Mutating a nanobody against Dalk_4809

The target is the UPF0235 protein Dalk_4809 from Desulfobacterales: MMPGLVAEKDGGLVFPIKVLPRSSVNAVVGLQDGALKIKLKAPPVGGAANKMCIQFLAKTLKLPKSSIKILSGETGRSKQIMVRPREEGSKKELARLRKIIEELAV

The starting nanobody, numbered sequentially along its chain: QVQLVESGGGLVQAGGSLRLSCAASGISVRYMDVAWYRQDPGKQRALVARIEFLGSTDYDDSVKGRFTISRDNAKNTVHLQMNSLKPEDTAVYYCNAIPVGSDEQYWGQGTQVTVSS

Computed backbone of the complex, before any changes:
């Protein structure tokens, strides 16, 4: 069990991110202030960065976009993200998702 | 900007060894799926070895037991240790990287490996 970045809540996982919009690449670039730092190509206008953030996380975690929510920080660069397994209650899926998120945050 | 630079190629006698290096800049290799491909004259690039972000490795059958791909996060490099080299291993070798979650992939310029009998 690795406490820290990722918390389990209501059958899903919650973790903090920090977004750098208007970048040349979509990529994880490390950890900043206890949050997963993510570069996104989208401009910081309207919901473009939020849509790209959800798309990026969906691709990274191999989840549908509907399984990913921005719980807080929708208008800012620091966000709390919730992800849920494709199959409700799947412990195997939660472990898979946790492993990916935790390995990105080292 | 993400850039990849290969090194370590050259001329070697059959039975010998080479260590290829792929130095990355612009992102940590920790956050990448990285692979080595080879290209023979007139042919498409073919996968030789891959190391996934989570550490899983995969090898073409022709190199299993002879080649080892590894990641060095401290030096921000990926290596291909090539042992028991054969003349048929002669090719240009390319480093390929895909940052996790990205649709983009990056290639180096290649390094020539020549194995003489």
């Amino acid at each position: 069990m690795m406490p820290g970045l990722v918390a389990e809540k209501d059958g899903g996982l919650v973790f903090p991110i920090k977004v750098l919009p208007r970048s040349s690449v979509n990529a994880v670039v490390g950890l900043q202030d206890g949050a997963l730092k993510i570069k996104l190509k989208a401009p910081p206008v309207g919901g473009a960065a939020n849509k790209m953030c959800i798309q990026f996380l969906a691709k990274t975690l191999k989840l549908p976009k509907s399984s990913i929510k921005i719980l807080s920080g929708e208008t800012g660069r620091s966000k709390q993200i919730m992800v849920r397994p494709r199959e409700e209650g799947s412990k195997k899926e939660l472990a898979r998702l946790r492993k990916i998120i935790e390995e990105l945050a080292v | 900007q993400v850039q990849l630079v290969e090194s370590g190629g050259g001329l070697v006698q059959a039975g010998g060894s080479l260590r290829l290096s792929c130095a990355a800049s612009g992102i940590s290799v920790r956050y990448m799926d990285v692979a080595w491909y080879r290209q023979d004259p007139g042919k498409q690039r073919a996968l030789v070895a891959r190391i996934e972000f989570l550490g899983s490795t995969d090898y073409d059958d022709s190199v299993k037991g002879r080649f080892t791909i590894s990641r060095d996060n401290a030096k921000n490099t990926v290596h291909l240790q090539m042992n028991s080299l054969k003349p048929e291993d002669t090719a240009v070798y390319y480093c390929n990287a895909i940052p996790v979650g990205s649709d983009e992939q990056y290639w180096g310029q290649g390094t020539q490996v020549t194995v003489s009998s």

Every structure and outcome here is computed, and no binding has been measured.

The first mutant, Phe53Tyr, is far inferior to the starting design by the score. The nanobody's Phe53, in CDR2, rests against Glu103 and Leu104 on a target helix, and with tyrosine there the complex has no dependable predicted structure. Only a hydroxyl has been added, which suggests that the spot has little room or offers no partner for a buried polar group.

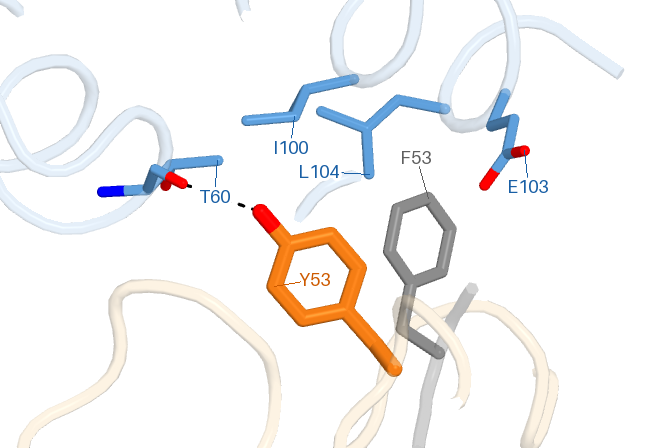
Phe53Tyr beside target Ile100, Glu103 and Leu104, with the old side chain gray, the new one orange and target residues blue. Here and below, any dashes link polar atoms that lie close in one sampled model; the text follows the consensus of the predictions, so the two can differ.

Val100Pro, Ser102Ala, Asp103Pro and Tyr106Asp, all in CDR3, together score far below the start. Val100 had leaned on target Thr60 and Asp103 had formed a salt bridge with target Lys59, but now the nanobody cannot be placed reliably. Removing that charge and constraining the loop with prolines could both contribute.

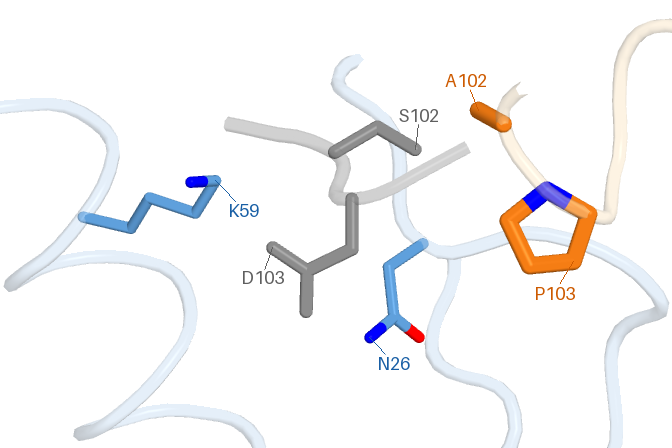
Ser102Ala and Asp103Pro on the earlier pose, near target Asn26 and Lys59.

Phe53Ile is about level with the start, which remains the running best. Isoleucine keeps the contact with target Leu104 and gives up the one with target Glu103, while the neighboring Leu54 reaches the target's Lys99 and Ile100. Position 53 apparently can do without a ring if it stays hydrophobic.

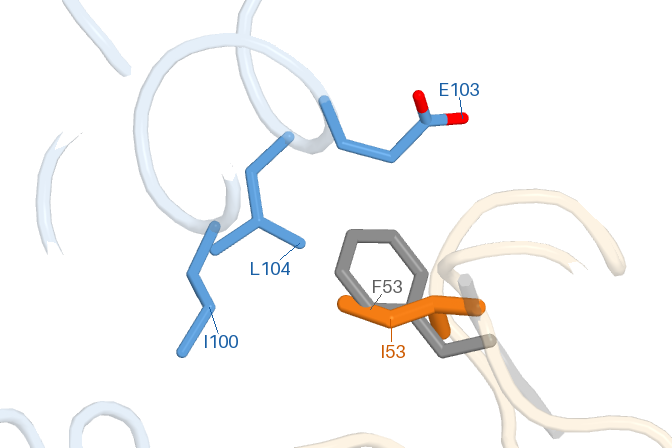
Phe53Ile with target Ile100, Glu103 and Leu104.

Glu104Asp, in CDR3, is superior by the score and becomes the running best. Both acids form a salt bridge with target Lys41, and the nanobody's Asp103 actually loses its packing against target Lys59, so the contacts do not explain the gain. Perhaps the shorter side chain holds the same charge pair with less flexibility.

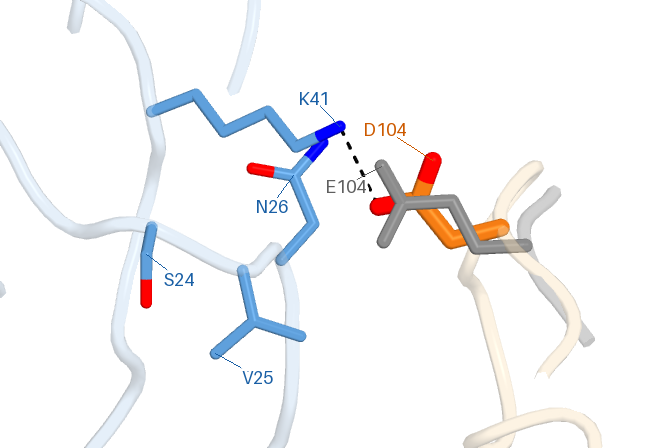
Glu104Asp with target Val25, Asn26 and Lys41.

Combining Arg30Met, Tyr31Thr, Phe53Arg and Gly101Tyr gives a far inferior mutant. In CDR1, Tyr31 had covered the target strand from Val28 to Gly30 as well as target Leu104, and threonine is probably too small to do the same. Arginine also brings a charge to the hydrophobic spot at position 53. No convincing complex emerges, and the blame cannot be assigned to one mutation.

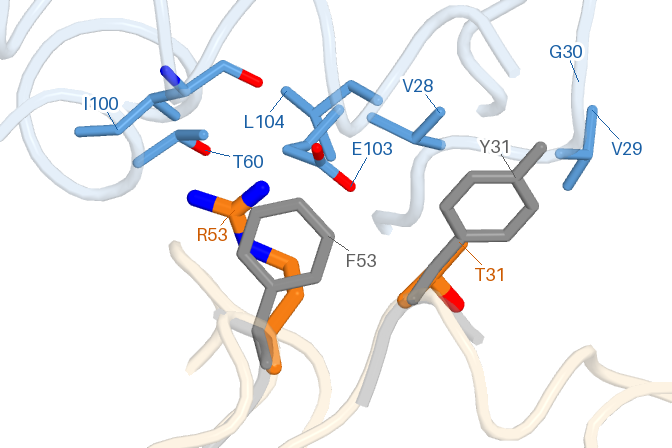
Tyr31Thr and Phe53Arg on the earlier pose, near target Val28, Val29 and Leu104.

With Ile27Val and Ser102Lys, the score is far inferior and the binding mode uncertain. Ile27 only grazed target Ala27, and Ser102 sat lightly against target Asn26, Phe56 and Lys59. A long, positive side chain so near that lysine may be unwelcome, although it is not tested alone.

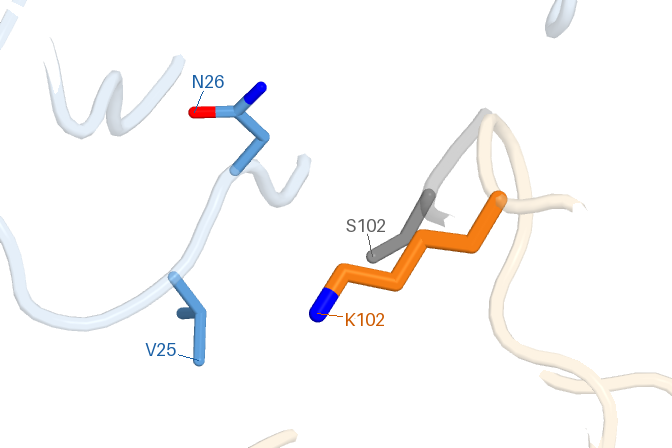
Ser102Lys near target Val25 and Asn26.

The pair Tyr31Leu and Glu52Arg scores as superior and joins Asp104 in the running best. Leucine keeps contact with target Val29 and Leu104, but loses the tyrosine's packing on Val28 and Gly30 and its hydrogen bond to the backbone of target Val106. Neither residue at CDR2 position 52 touches the target steadily. In CDR3, Ser102 gains a backbone hydrogen bond with target Lys59 as Val100 eases off target Thr60. The contacts leave it unclear which mutation helps.

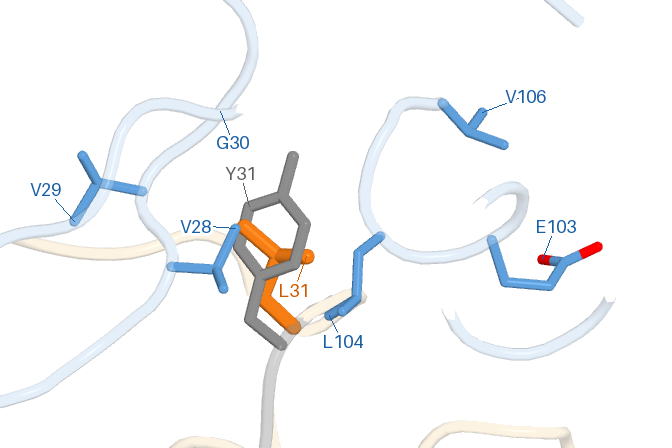
Tyr31Leu with target Val28, Val29, Gly30 and Leu104.

Ile27Leu, Arg30Ile, Asp104Asn and Tyr106Asn make a mutant far inferior to the running best. Leu27 picks up target Val29, and Ile30 still lies against target Val106, but the arginine's hydrogen bonds to the backbone of target Glu103 and Val106 are gone. Neutral Asn104 touches target Val25 and forfeits the salt bridge with Lys41. The added packing seems a poor exchange for these polar links.

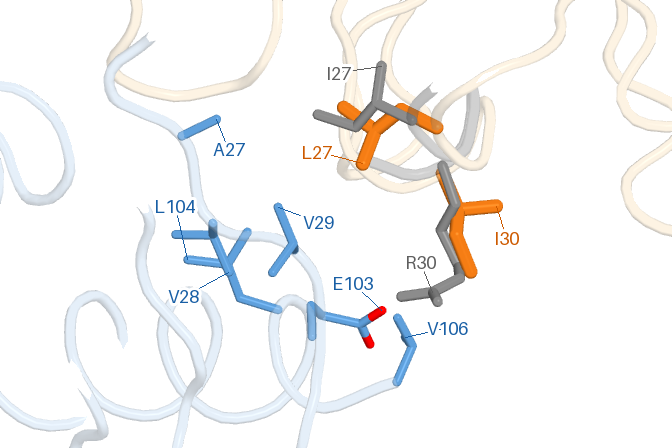
Arg30Ile and Ile27Leu with target Ala27, Val29, Glu103 and Val106.

Leu31Tyr, Gly101Val, Asp103Glu and Asp104Gln are far inferior as a set, and yield no trustworthy placement. Tyrosine has already been accommodated at 31, and glutamate keeps the charge at 103. Likelier causes are the loss of the acid facing target Lys41 and a branched side chain at 101, where glycine skims target Phe56, Lys59 and Thr60.

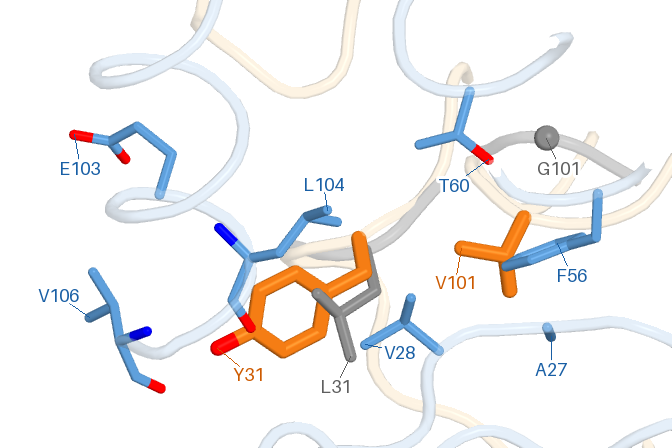
Leu31Tyr and Gly101Val on the earlier pose, near target Val28, Phe56, Thr60 and Leu104.

The mutant carrying Ile27Met, Arg30Gly, Leu54Asn and Gly101Ser is also far inferior by the score, with no settled pose. Glycine removes the side chain that reached target Glu103 and Val106, and asparagine makes position 54 polar where leucine lay along that glutamate. With these changes alongside, the effect of a small serine at 101 stays unknown.

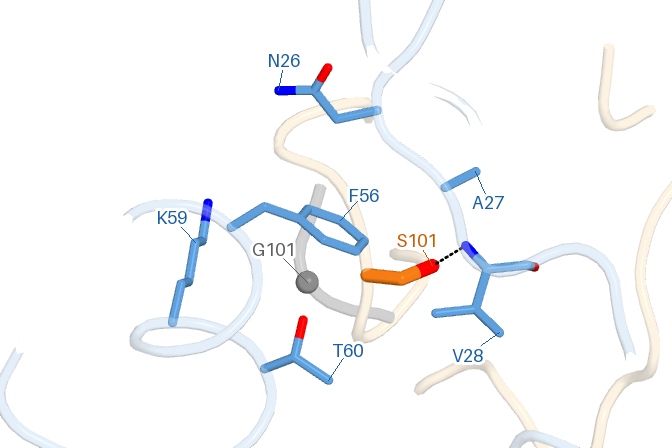
Gly101Ser near target Phe56, Lys59 and Thr60.

Phe53Asn with Gly101Arg scores as far inferior, and the prediction finds no reliable complex. Asparagine is a poor hydrophobic partner for target Leu104, while arginine brings bulk and positive charge close to target Lys59. Either could be enough.

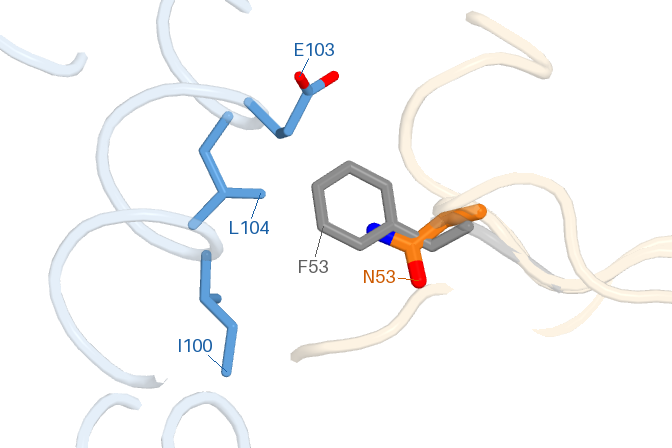
Phe53Asn on the earlier pose, near target Ile100, Glu103 and Leu104.

Arg30Ile, Pro99Phe, Gly101Tyr and Asp103Trp leave the design far inferior. Large rings now occupy a stretch of CDR3 that ran close to target Ala27, Phe56 and Thr60, and tryptophan cannot form the salt bridge with Lys59. The pose becomes uncertain, plausibly through crowding as well as lost polar contacts.

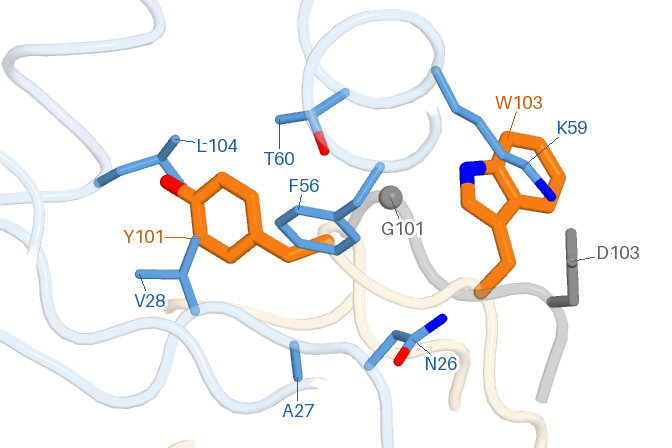
Gly101Tyr and Asp103Trp on the earlier pose, near target Phe56, Lys59 and Thr60.

For Ile27Val, Leu54Tyr, Asp104Tyr and Tyr106Phe, the score is far inferior and no clear binding mode survives. The mutations at 27 and 106 are mild and affect only glancing contacts. Stronger suspects are the tyrosines, one enlarging the residue against target Glu103 and the other replacing the acid paired with target Lys41.

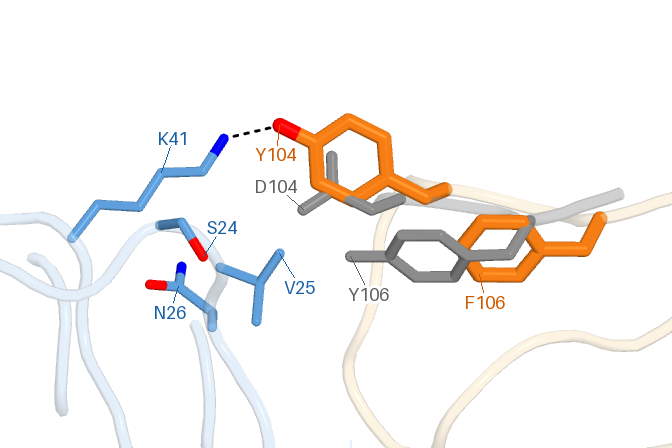
Asp104Tyr and Tyr106Phe near target Val25, Asn26 and Lys41.

Arg30Ala, Phe53His, Leu54Ile and Gly101Phe together are far inferior to the running best. Positions 30, 53 and 54 all met target Glu103, and here they become shorter, more polar and differently branched, respectively. A ring also replaces the glycine beside target Phe56. The complex is too uncertain to show which matters most.

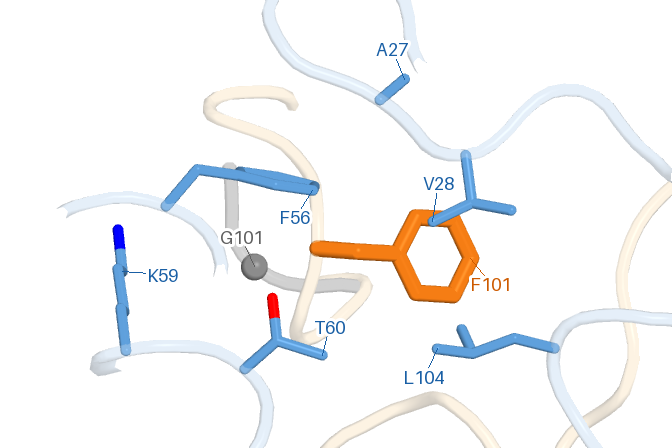
Gly101Phe near target Phe56, Lys59 and Thr60.

Leu31Phe plus Val100Leu is far inferior by the score. Phenylalanine spreads over the target's Val28, Val29, Gly30 and Leu104, much as tyrosine did, and Leu100 presses on target Thr60. However, the nanobody's Ser102 loses its hydrogen bonds with target Asn26 and Lys59. The larger residues may nudge CDR3 out of position, so more hydrophobic contact need not mean a better fit.

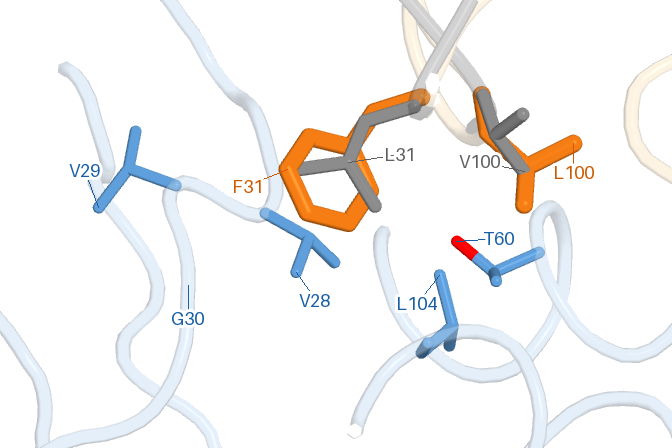
Leu31Phe and Val100Leu with target Val28, Val29, Thr60 and Leu104.

A mutant with Arg30Lys, Phe53Pro, Gly101Arg and Asp104Thr comes out far inferior, without a credible pose. Lysine keeps the charge at 30 but lacks arginine's broad hydrogen-bonding group. The remaining mutations remove the ring on target Leu104, fill the space near Phe56 and take away the charged partner of Lys41, so several parts of the interface are disturbed at once.

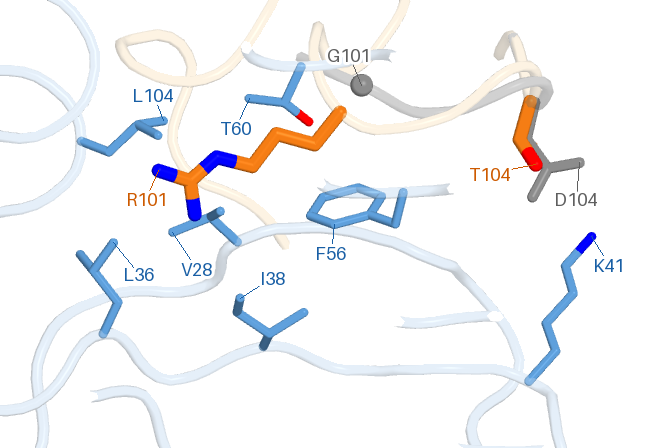
Gly101Arg and Asp104Thr on the earlier pose, near target Lys41, Phe56 and Thr60.

Val29Phe, Leu31Arg, Met32Tyr and Arg52Lys are jointly superior by the score, and all enter the running best. Like leucine, Arg31 lies against target Val29 and Leu104, but it also reaches Val28 and hydrogen-bonds to the target backbone at Val29, Leu104 and Val106. Arginine suits such a site because it has a greasy stem and a tip that donates hydrogen bonds. In CDR3, Ser102 and Asp104 draw closer to target Asn26, and Asp104 also meets Val25. The nanobody's residues 29 and 32 make no steady contact, and Lys52 sits near the like-charged target Lys62. Arg31 is the most plausible source of the gain, though it is not isolated.

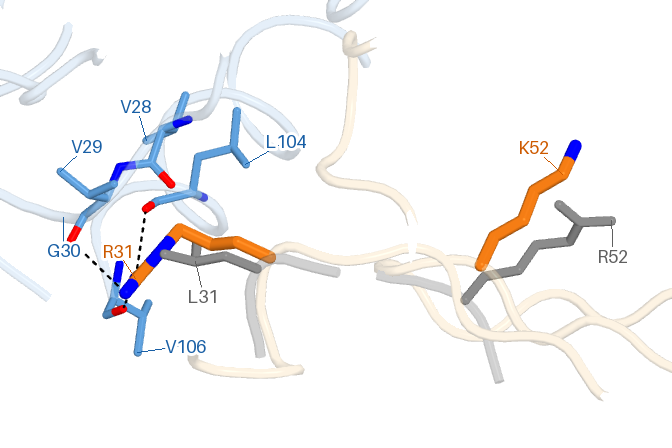
Leu31Arg and Arg52Lys, with target Val28, Val29, Leu104 and Val106.

Ser102Asp and Tyr106Pro make the design far inferior, and its placement becomes unreliable. Ser102 fitted against target Asn26 and hydrogen-bonded to its backbone, and aspartate has no hydroxyl to donate such a bond. Tyr106 only brushed target Val25, but proline there could reshape the base of CDR3.

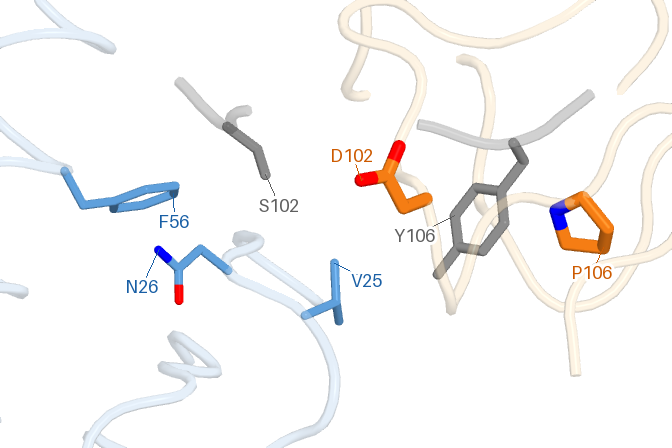
Ser102Asp and Tyr106Pro on the earlier pose, near target Val25 and Asn26.

Arg31Leu, Leu54Pro, Asp103Glu and Tyr106Glu score as far inferior to the running best. Leu31 preserves the packing on target Val28, Val29 and Leu104 but not the backbone hydrogen bonds, although Arg30 regains its own. Pro54 withdraws from target Lys99 and only grazes the target's Glu103, and Phe53 loses target Ile100. The new glutamate at 103 still pairs with target Lys59. Since leucine at 31 served in an earlier running best, the loosened CDR2 may well share the blame.

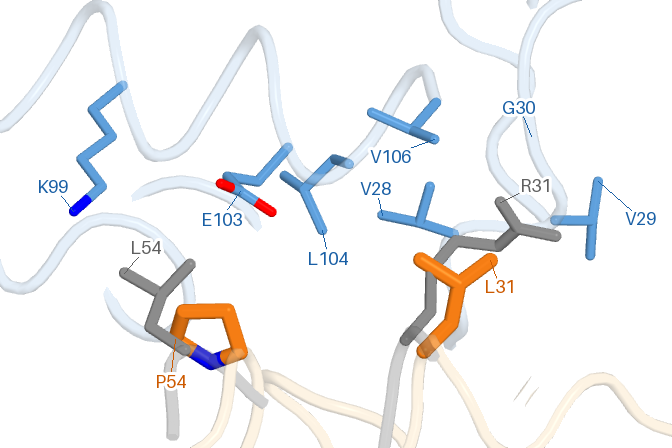
Arg31Leu and Leu54Pro with target Val29, Lys99, Glu103 and Leu104.

The best design overall carries Val29Phe, Tyr31Arg, Met32Tyr, Glu52Lys and Glu104Asp. It is far superior to the start by the score, and its interface is predicted with confidence.

Its sequence is: QVQLVESGGGLVQAGGSLRLSCAASGISFRRYDVAWYRQDPGKQRALVARIKFLGSTDYDDSVKGRFTISRDNAKNTVHLQMNSLKPEDTAVYYCNAIPVGSDDQYWGQGTQVTVSS

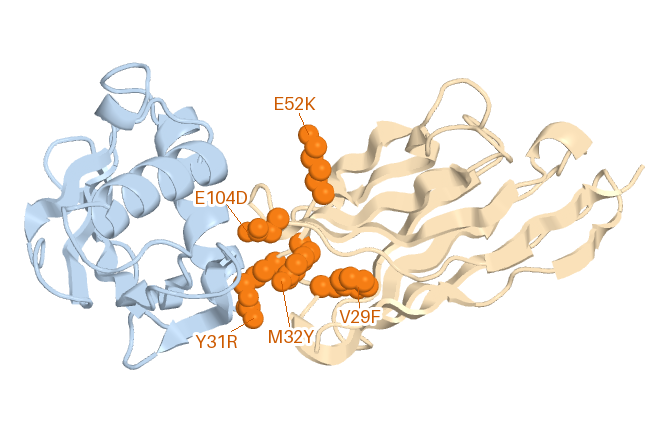
The final complex, with the target pale blue, the nanobody pale orange and the side chains that differ from the start as orange spheres.

For this target, the predictions favor a nanobody that combines snug packing with bonds to exposed backbone. Position 31 should cover target Val29 and Leu104, and arginine adds hydrogen bonds there, with Arg30 beside it against target Val106. Positions 53 and 54 need hydrophobic side chains along the target helix from Lys99 to Leu104, with phenylalanine or isoleucine at 53 and leucine at 54. CDR3 does best with serine at 102 against target Asn26, an acid at 103 for target Lys59, and aspartate in preference to glutamate at 104 for target Lys41.

The predictions disfavor tyrosine at 53, the only mutation shown to be harmful by itself. More tentatively, since these always come with other mutations, they argue against replacing Arg30 or Gly101, neutralizing either CDR3 acid, making 53 or 54 polar, and adding prolines or extra bulk to CDR3.